# Changing a minibinder against an archaeal HEPN domain

The target is an archaeal HEPN domain-containing protein, or possibly one domain of it. The binding site combines a stretch of helical surface with nearby loops, and the binder is a helical miniprotein of 94 residues.

Target sequence: MSTIEEAREELKRADHLIYVSLKYTRTCDIILNIFKRLIVAHEFAIDSSLDFFKNKKNSNVSVPDSKTSKAELLLKLKKNYKPHIDAYFLMKKIENSDFDRREEYRKHVTMISKIEPDKDYEVDVPKVMDFFEKTKEFVSLVEEDIS

Starting binder: GLSEKDKEEVEKMMRYAMKYGGLSEEFYKILKSIINTAKNKKEFLKMADKAMKEAKKKKVSSEEKNQLKAVLFVMGEKLGIDIDDKEFMKIIKQ

Structure prediction before any mutation:
């Protein structure tokens, strides 16, 4: 299975978590699991794009070891990926931050991520959907660019 | 008990939970036993409690635990169990 196909498989896992799991068990744990799938989908798409530049563009690109450095390198190579790389970094920050839980098991379930010392970032279901749609757009964009 | 239509719907959800949600074959079989055996709320709650305790004992991933909860919610809904049911929620939150 190619790296871009692995990104699509992660999107299928996110789709299930959103339209099946979150529909019935409205918890911050499900929201967090969705974010984990979207982050991994970004990482596969980033890897696929970097492999394309390394192998097909006659570039002397040295791909770094860390996921953060990979994303930063890709941004230098493809400036139009900036909105998607920014979303990736935001999701990683949300995932790595402490959070509070609001209205679990209810339709307005919200993960309140403490990404800033004096201001919370609220992740409700519409926000999850927005990140999911943006991640699908990124994977599709990368797939088109490397085809 | 669950109607044949409801059993088919839940089993379809369970197959997707295995494919995309991280539900193991072991817990798929446990849930399928619940579908086929539980005839009323009392039996369902007893079997659901046993399934959640087994998941805790085996230290299943958060992903699998969430899928187990989701399937139990669907079964409970079809048996008329509300999220305000204290016994059910105690089982789910353990």
């Amino acid at each position: 299975m190619s790296t871009i196909e692995e990104a699509r498989e992660e999107l299928k896992r996110a789709d299930h978590l959103i339209y099946v799991s979150l529909k019935y068990t409205r918890t911050c744990d499900i929201i967090l699991n969705i974010f984990k799938r979207l982050i991994v989908a970004h990482e596969f798409a980033i890897d696929s794009s970097l492999d394309f530049f390394k192998n097909k563009k006659n570039s002397n690109v040295s791909v770094p070891d860390s996921k953060t450095s990979k994303a930063e390198l890709l941004l230098k190579l493809k400036k139009n990926y900036k909105p998607h790389i920014d979303a990736y970094f935001l999701m990683k920050k949300i995932e790595n931050s402490d959070f509070d839980r609001r209205e679990e098991y209810r339709k307005h379930v919200t993960m309140i991520s403490k990404i800033e010392p004096d201001k919370d970032y609220e992740v409700d279901v519409p926000k999850v959907m927005d990140f999911f749609e943006k991640t699908k757009e990124f994977v599709s964009l990368v797939e088109e660019d490397i085809s | 008990g669950l109607s044949e239509k409801d059993k088919e719907e839940v089993e379809k959800m369970m197959r997707y939970a295995m494919k995309y949600g991280g539900l193991s074959e072991e817990f798929y079989k446990i849930l399928k036993s619940i579908i086929n055996t539980a005839k009323n709320k009392k039996e369902f709650l007893k079997m659901a409690d046993k399934a959640m305790k087994e998941a805790k004992k085996k230290k299943v991933s958060s992903e699998e635990k969430n899928q187990l909860k989701a399937v139990l919610f669907v079964m409970g809904e079809k048996l008329g169990i509300d999220i305000d049911d204290k016994e059910f929620m105690k089982i789910i939150k353990q």

The site's helices present Glu9, Lys12, Arg13, His16, Leu17, Val20, Ser21, Tyr24, Asp29, Ile30, Asn33 and Lys36, and its loops add Thr25, Tyr105 and Arg106. All structures and binding effects here are model predictions, so experiments might disagree. Each mutant is built from the best design so far and compared with it.

## G21A and S62N

The binder's Gly21, in helix 1, grazes the target's His16, while Ser62, in helix 4, has no lasting contact. What happens when both grow?

The mutant ranks far lower, and the model cannot place it reliably. Alanine may crowd a tight spot, but either change could be responsible.

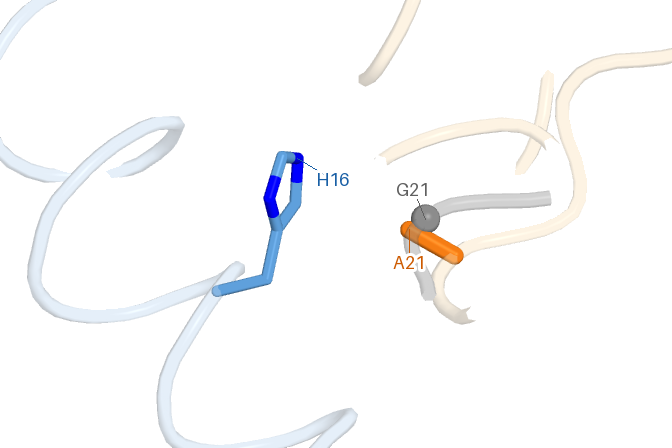
G21A beside the target's His16, with the old side chain in gray, the new in orange and target residues in blue. Each close-up shows one of several predicted models, with close polar atoms joined by dashes; the description keeps to bonds found in a majority of the models.

## Y16F and K93R

The binder's Tyr16 brushes the target's His16, and Lys93, in helix 5, rests on the target's Tyr105. Do two conservative swaps matter?

The ranking hardly moves, and neither is kept. Both contacts persist, suggesting that the tyrosine hydroxyl is dispensable and that either long, basic side chain can lie against Tyr105.

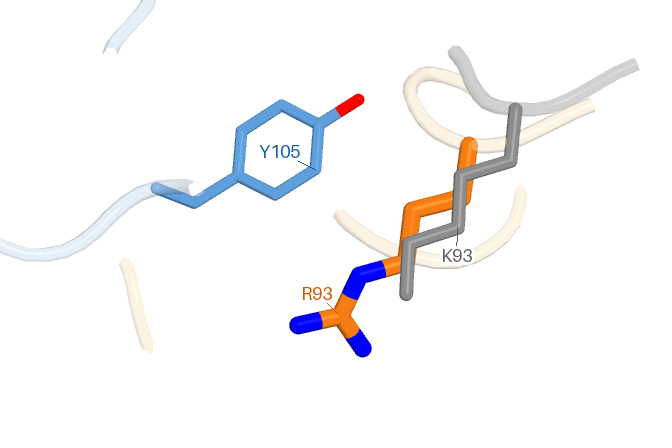
K93R next to the target's Tyr105.

## Q67E

Gln67, in the binder's helix 4, hydrogen-bonds to the target's His16 and Ser21. What does a negative charge of similar shape do?

The mutant is predicted to bind much more tightly and becomes the best design so far. Glu67 keeps both bonds and also presses against His16. A carboxylate is a stronger hydrogen-bond acceptor than an amide, which probably suits these partners.

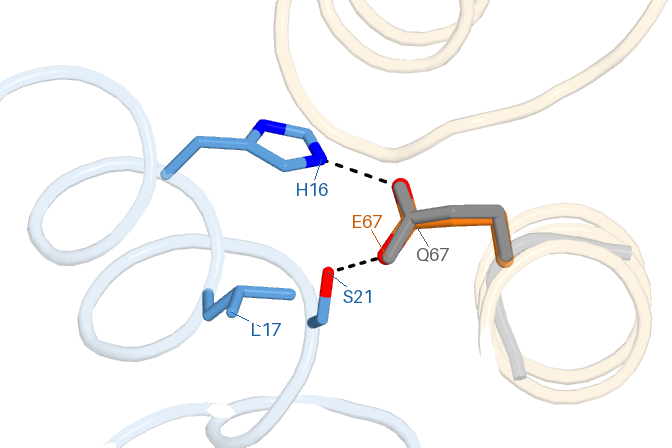
Q67E with the target's His16, Leu17 and Ser21.

## G21T

Can the binder's Gly21, just within reach of the target's His16, become a branched threonine?

The predicted effect is strongly negative. Thr21 meets the target's His16 and Leu17, and the binder's Tyr16 leans onto His16, but Glu67 loses its packing there. Together with the alanine mutant, this suggests that glycine leaves room for a close approach.

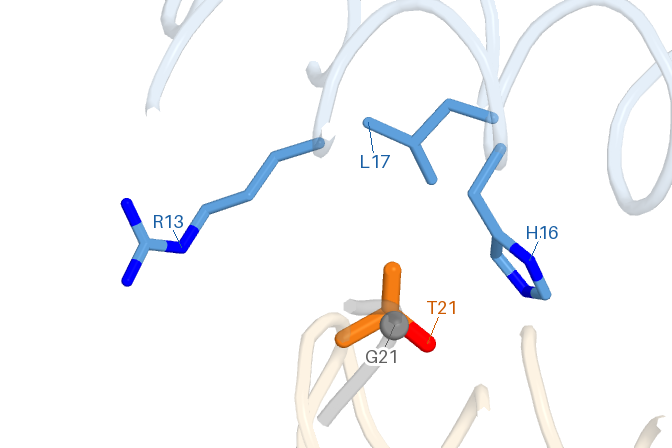
G21T with the target's Arg13, His16 and Leu17.

## F73M

Phe73, in the binder's helix 4, lies against the target's Tyr24, Thr25 and Tyr105. How does a flexible methionine compare?

It ranks about level, so phenylalanine stays. Met73 reaches Tyr24 and Thr25 but not Tyr105, implying that hydrophobic bulk matters more here than the ring.

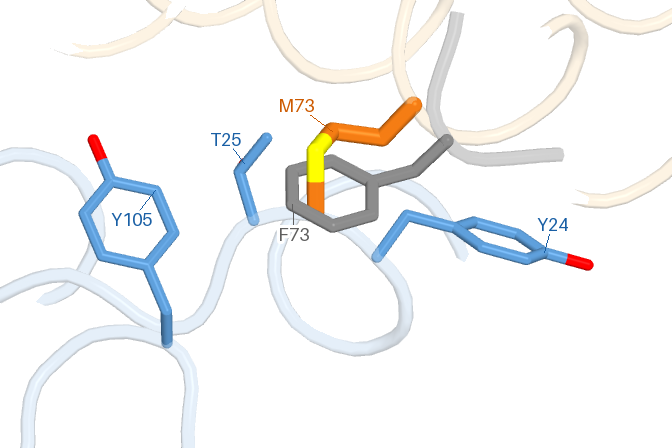
F73M among the target's Tyr24, Thr25 and Tyr105.

## Y20Q

The binder's Tyr20, in helix 1, spans the target's Lys12, Arg13 and His16. Can glutamine take its place?

The mutant ranks much lower, with no trustworthy binding arrangement. A broad aromatic face can cover long basic side chains and a histidine ring, which a slim polar residue probably cannot.

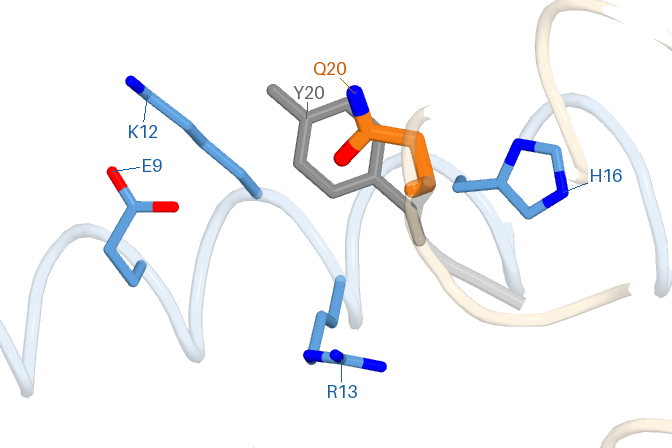
Y20Q with the target's Glu9, Lys12, Arg13 and His16.

## E63D

Glu63, in the binder's helix 4, only skims the target's Asn33. What if the acid is shortened?

The change is expected to hurt, although Asp63 forms a hydrogen bond with Asn33. The contacts do not explain this, but aspartate's lower preference for helices may contribute.

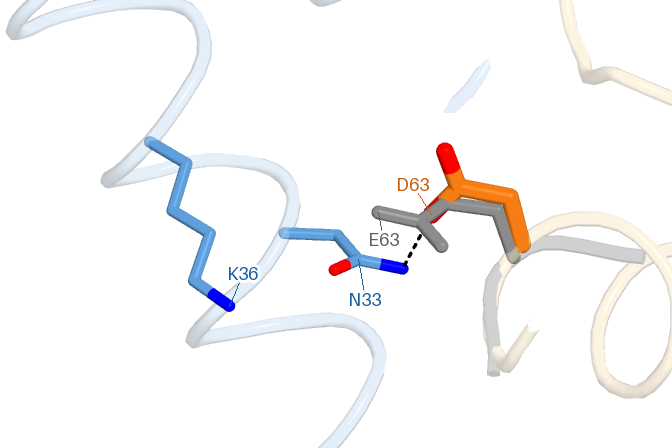
E63D near the target's Asn33 and Lys36.

## I83V and M89L

Ile83, in a binder loop, touches the target's Arg106, and Met89, in helix 5, sits on the target's Tyr105. How do other hydrophobic residues fare?

The modelled interface deteriorates sharply. Neither replacement holds a contact with the target. Both have shorter reach, but their separate costs are unknown.

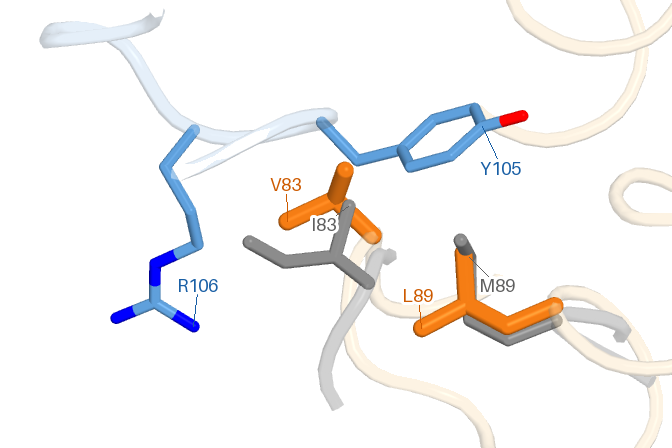
I83V and M89L with the target's Tyr105 and Arg106.

## A17K, A70K and K93L

The binder's Ala17 lightly touches the target's His16. Ala70, in helix 4, nestles against the target's Ser21 and hydrogen-bonds to Thr25 through its backbone, while Lys93 lies on Tyr105. What comes of introducing two lysines and removing another?

This mutant ranks far lower and has no dependable placement. Lysine may be too large for the snug position 70, though the other changes could share the blame.

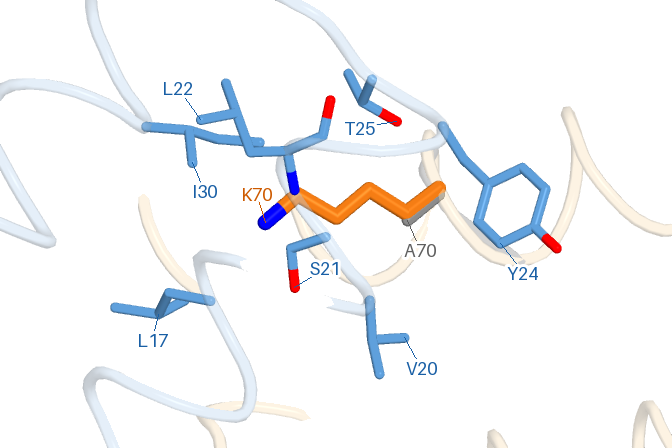
A70K, laid onto the earlier design's pose, with the target's Leu17, Val20, Ser21, Tyr24 and Thr25.

## V74H and I83P

The binder's Val74, in helix 4, contacts the target's Tyr24, and Ile83 contacts Arg106. What do histidine and proline bring?

The predicted effect is strongly positive, and both changes join the best design so far. His74 packs against Tyr24 and hydrogen-bonds to it, which valine's side chain cannot do. The binder's Met13 also reaches Tyr24, while Phe73 lets go of Thr25.

Pro83 has no stable target contact but may stiffen its loop, so the credit cannot be divided. Since that contact appears expendable, M89L becomes the likelier cause of the earlier pair's decline.

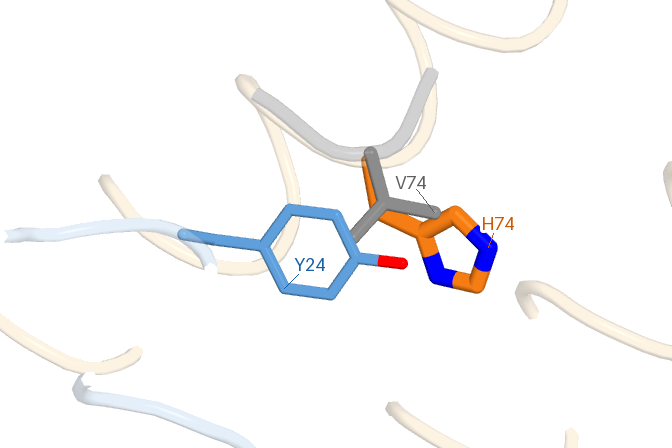
V74H beside the target's Tyr24.

## E63D in the new background

The binder's Glu63 now forms a salt bridge with the target's Arg37. How does aspartate fare in this setting?

Predicted binding is again weaker. Asp63 bonds to the target's Asn33 instead, so glutamate's extra length may be needed to reach a positive partner.

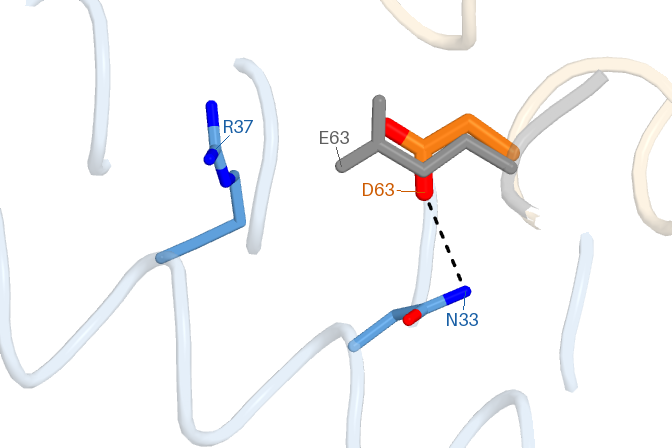
E63D with the target's Asn33 and Arg37.

## E63R, D84G and I92F

The binder's Glu63 and loop residue Asp84 form salt bridges with the target's Arg37 and Arg106, respectively, and Ile92 rests on Tyr105. What if both acids go and the isoleucine becomes aromatic?

The ranking drops steeply, and the binder's position becomes uncertain. Losing both charge pairs and putting arginine near arginine is a plausible cause, though Phe92 may also fit poorly.

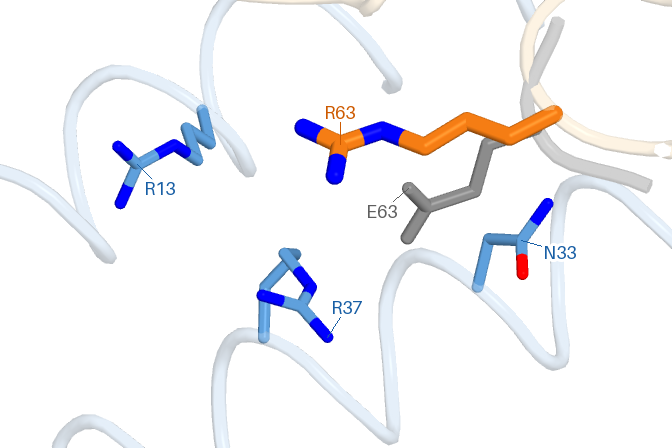
E63R near the target's Arg13, Asn33 and Arg37.

## E63Q, N66T and D84K

The binder's Asn66 skims the target around Asp29, Ile30 and Asn33, while Glu63 and Asp84 hold their salt bridges. What does this different set of replacements do?

The mutant is predicted to bind more weakly. Gln63 touches the target's Asn33, and Thr66 meets Ile30 and hydrogen-bonds to Asn33. However, Lys84 finds no partner and Glu67 loses its packing against His16. The new contacts apparently cannot offset these losses and the missing salt bridges.

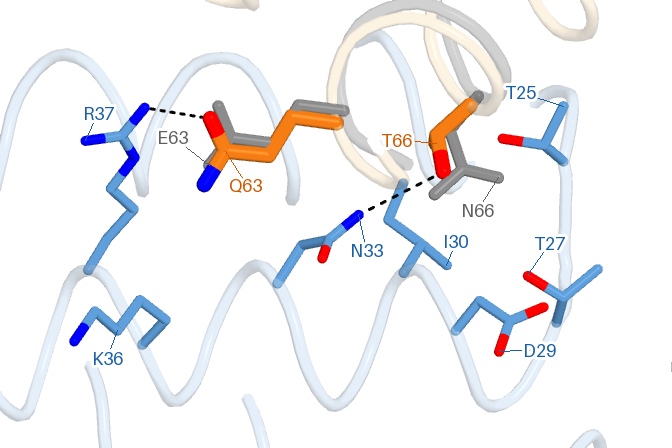
N66T and E63Q near the target's Asp29, Ile30, Asn33 and Arg37.

## Y16S, A17S and H74R

The binder's Tyr16 and Ala17 both graze the target's His16, and His74 packs against and bonds to Tyr24. Do two serines and an arginine shift the balance?

The ranking is essentially unchanged, so none is adopted. Ser16 hydrogen-bonds to His16, Ser17 remains marginal, and the binder's Ala70 loses its packing with the target's Ser21. Arg74 reproduces both interactions with Tyr24, suggesting that it can fill histidine's role.

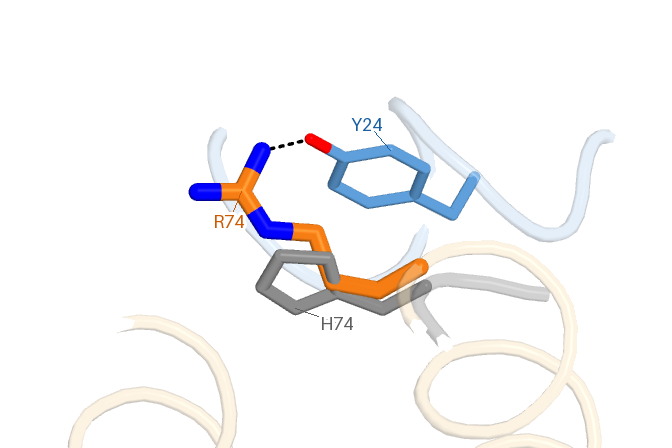
H74R beside the target's Tyr24.

## Y16S, S62Q and M75I

The binder's Tyr16 brushes the target's His16, Ser62 now just reaches Asp29 and Asn33, and Met75 has no regular target contact. How does this combination do?

The modelled interface improves, and all three changes enter the best design so far. Ser16 bonds to His16, while Gln62 and the binder's Asn66 settle against Asp29. Phe73 regains the target's Thr25, and Ile75 stays out of contact. Glutamine's reach may help, but no change is tested alone.

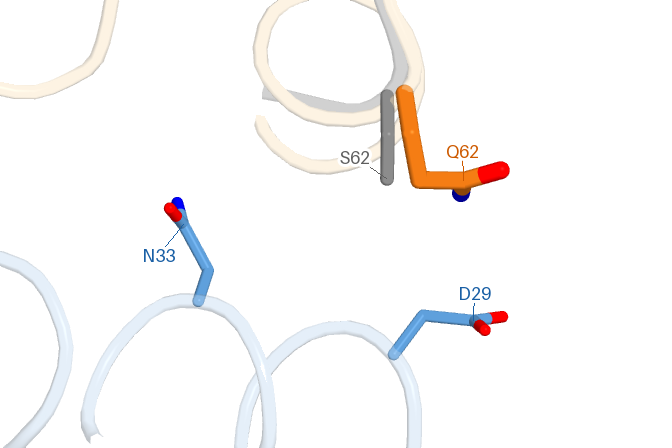
S62Q with the target's Asp29 and Asn33.

## A70V, E77Y and I92K

The binder's Ala70 engages the target's Ser21 and Thr25, Glu77 grazes Tyr24, and Ile92 lies on Tyr105. What do valine, tyrosine and lysine do here?

Predicted binding is much weaker. Tyr77 packs against Tyr24 and Lys92 still touches Tyr105, but Val70, while touching Ser21, loses the backbone bond to Thr25. The binder's Gln62 and Asn66 leave Asp29, and Phe73 leaves Tyr105. As with lysine, extra bulk at position 70 may displace helix 4, though this is unproven.

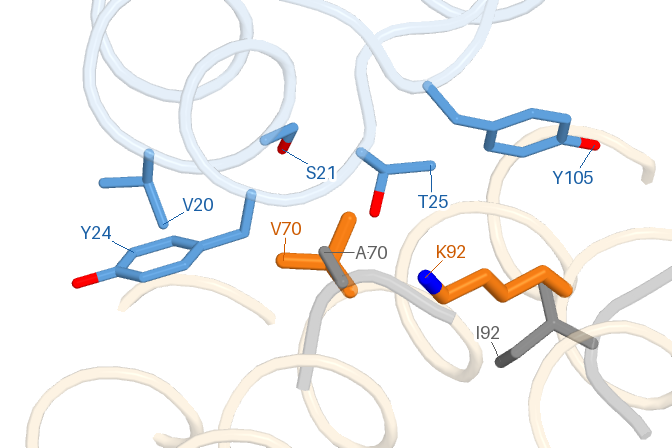
A70V and I92K with the target's Ser21, Tyr24, Thr25 and Tyr105.

## S16G

The binder's Ser16 hydrogen-bonds to the target's His16. What happens without its side chain?

The predicted effect is neutral, and serine stays. Gly16 makes only glancing contact, so that bond seems to contribute little.

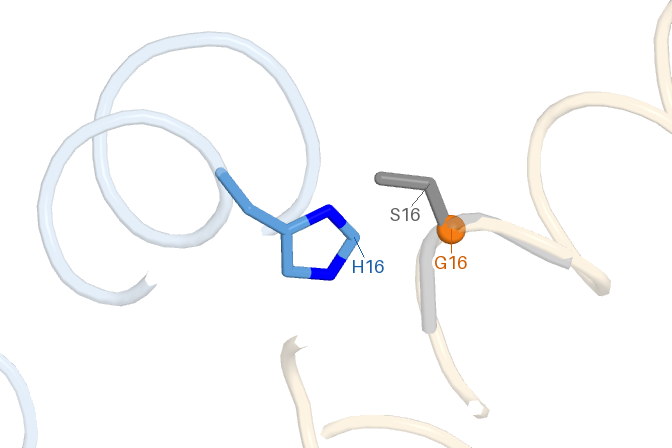
S16G beside the target's His16.

## What this target wants from a binder

The best design overall carries Y16S, S62Q, Q67E, V74H, M75I and I83P. It ranks far above the starting binder, and its interface is predicted with confidence.

Final binder: GLSEKDKEEVEKMMRSAMKYGGLSEEFYKILKSIINTAKNKKEFLKMADKAMKEAKKKKVSQEEKNELKAVLFHIGEKLGIDPDDKEFMKIIKQ

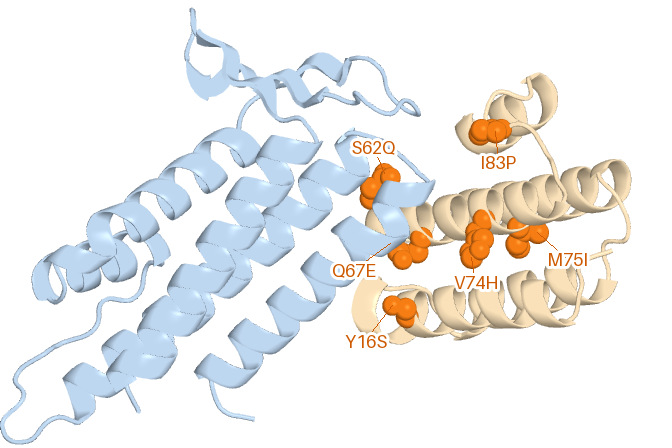
The final complex, with the target in pale blue, the binder in pale orange and changed side chains as orange spheres.

In helix 4, the predictions favor glutamate at position 67 for the target's His16 and Ser21, the clearest gain from a single change. They also favor a small residue at 70, hydrophobic bulk at 73, and a side chain at 74 that both packs against and bonds to the target's Tyr24.

In helix 1, they favor an aromatic residue at 20 and glycine at 21, while position 16 is tolerant. Around the edges, they favor the binder's Glu63, which ends up paired with the target's Lys36, and Asp84 opposite Arg106. The binder's Met89, Ile92 and Lys93 cover the target's Tyr105.

The models argue against enlarging position 21, losing the ring at 20 or shortening Glu63. Evidence from combined changes also cautions against crowding position 70, removing the acids or replacing Met89.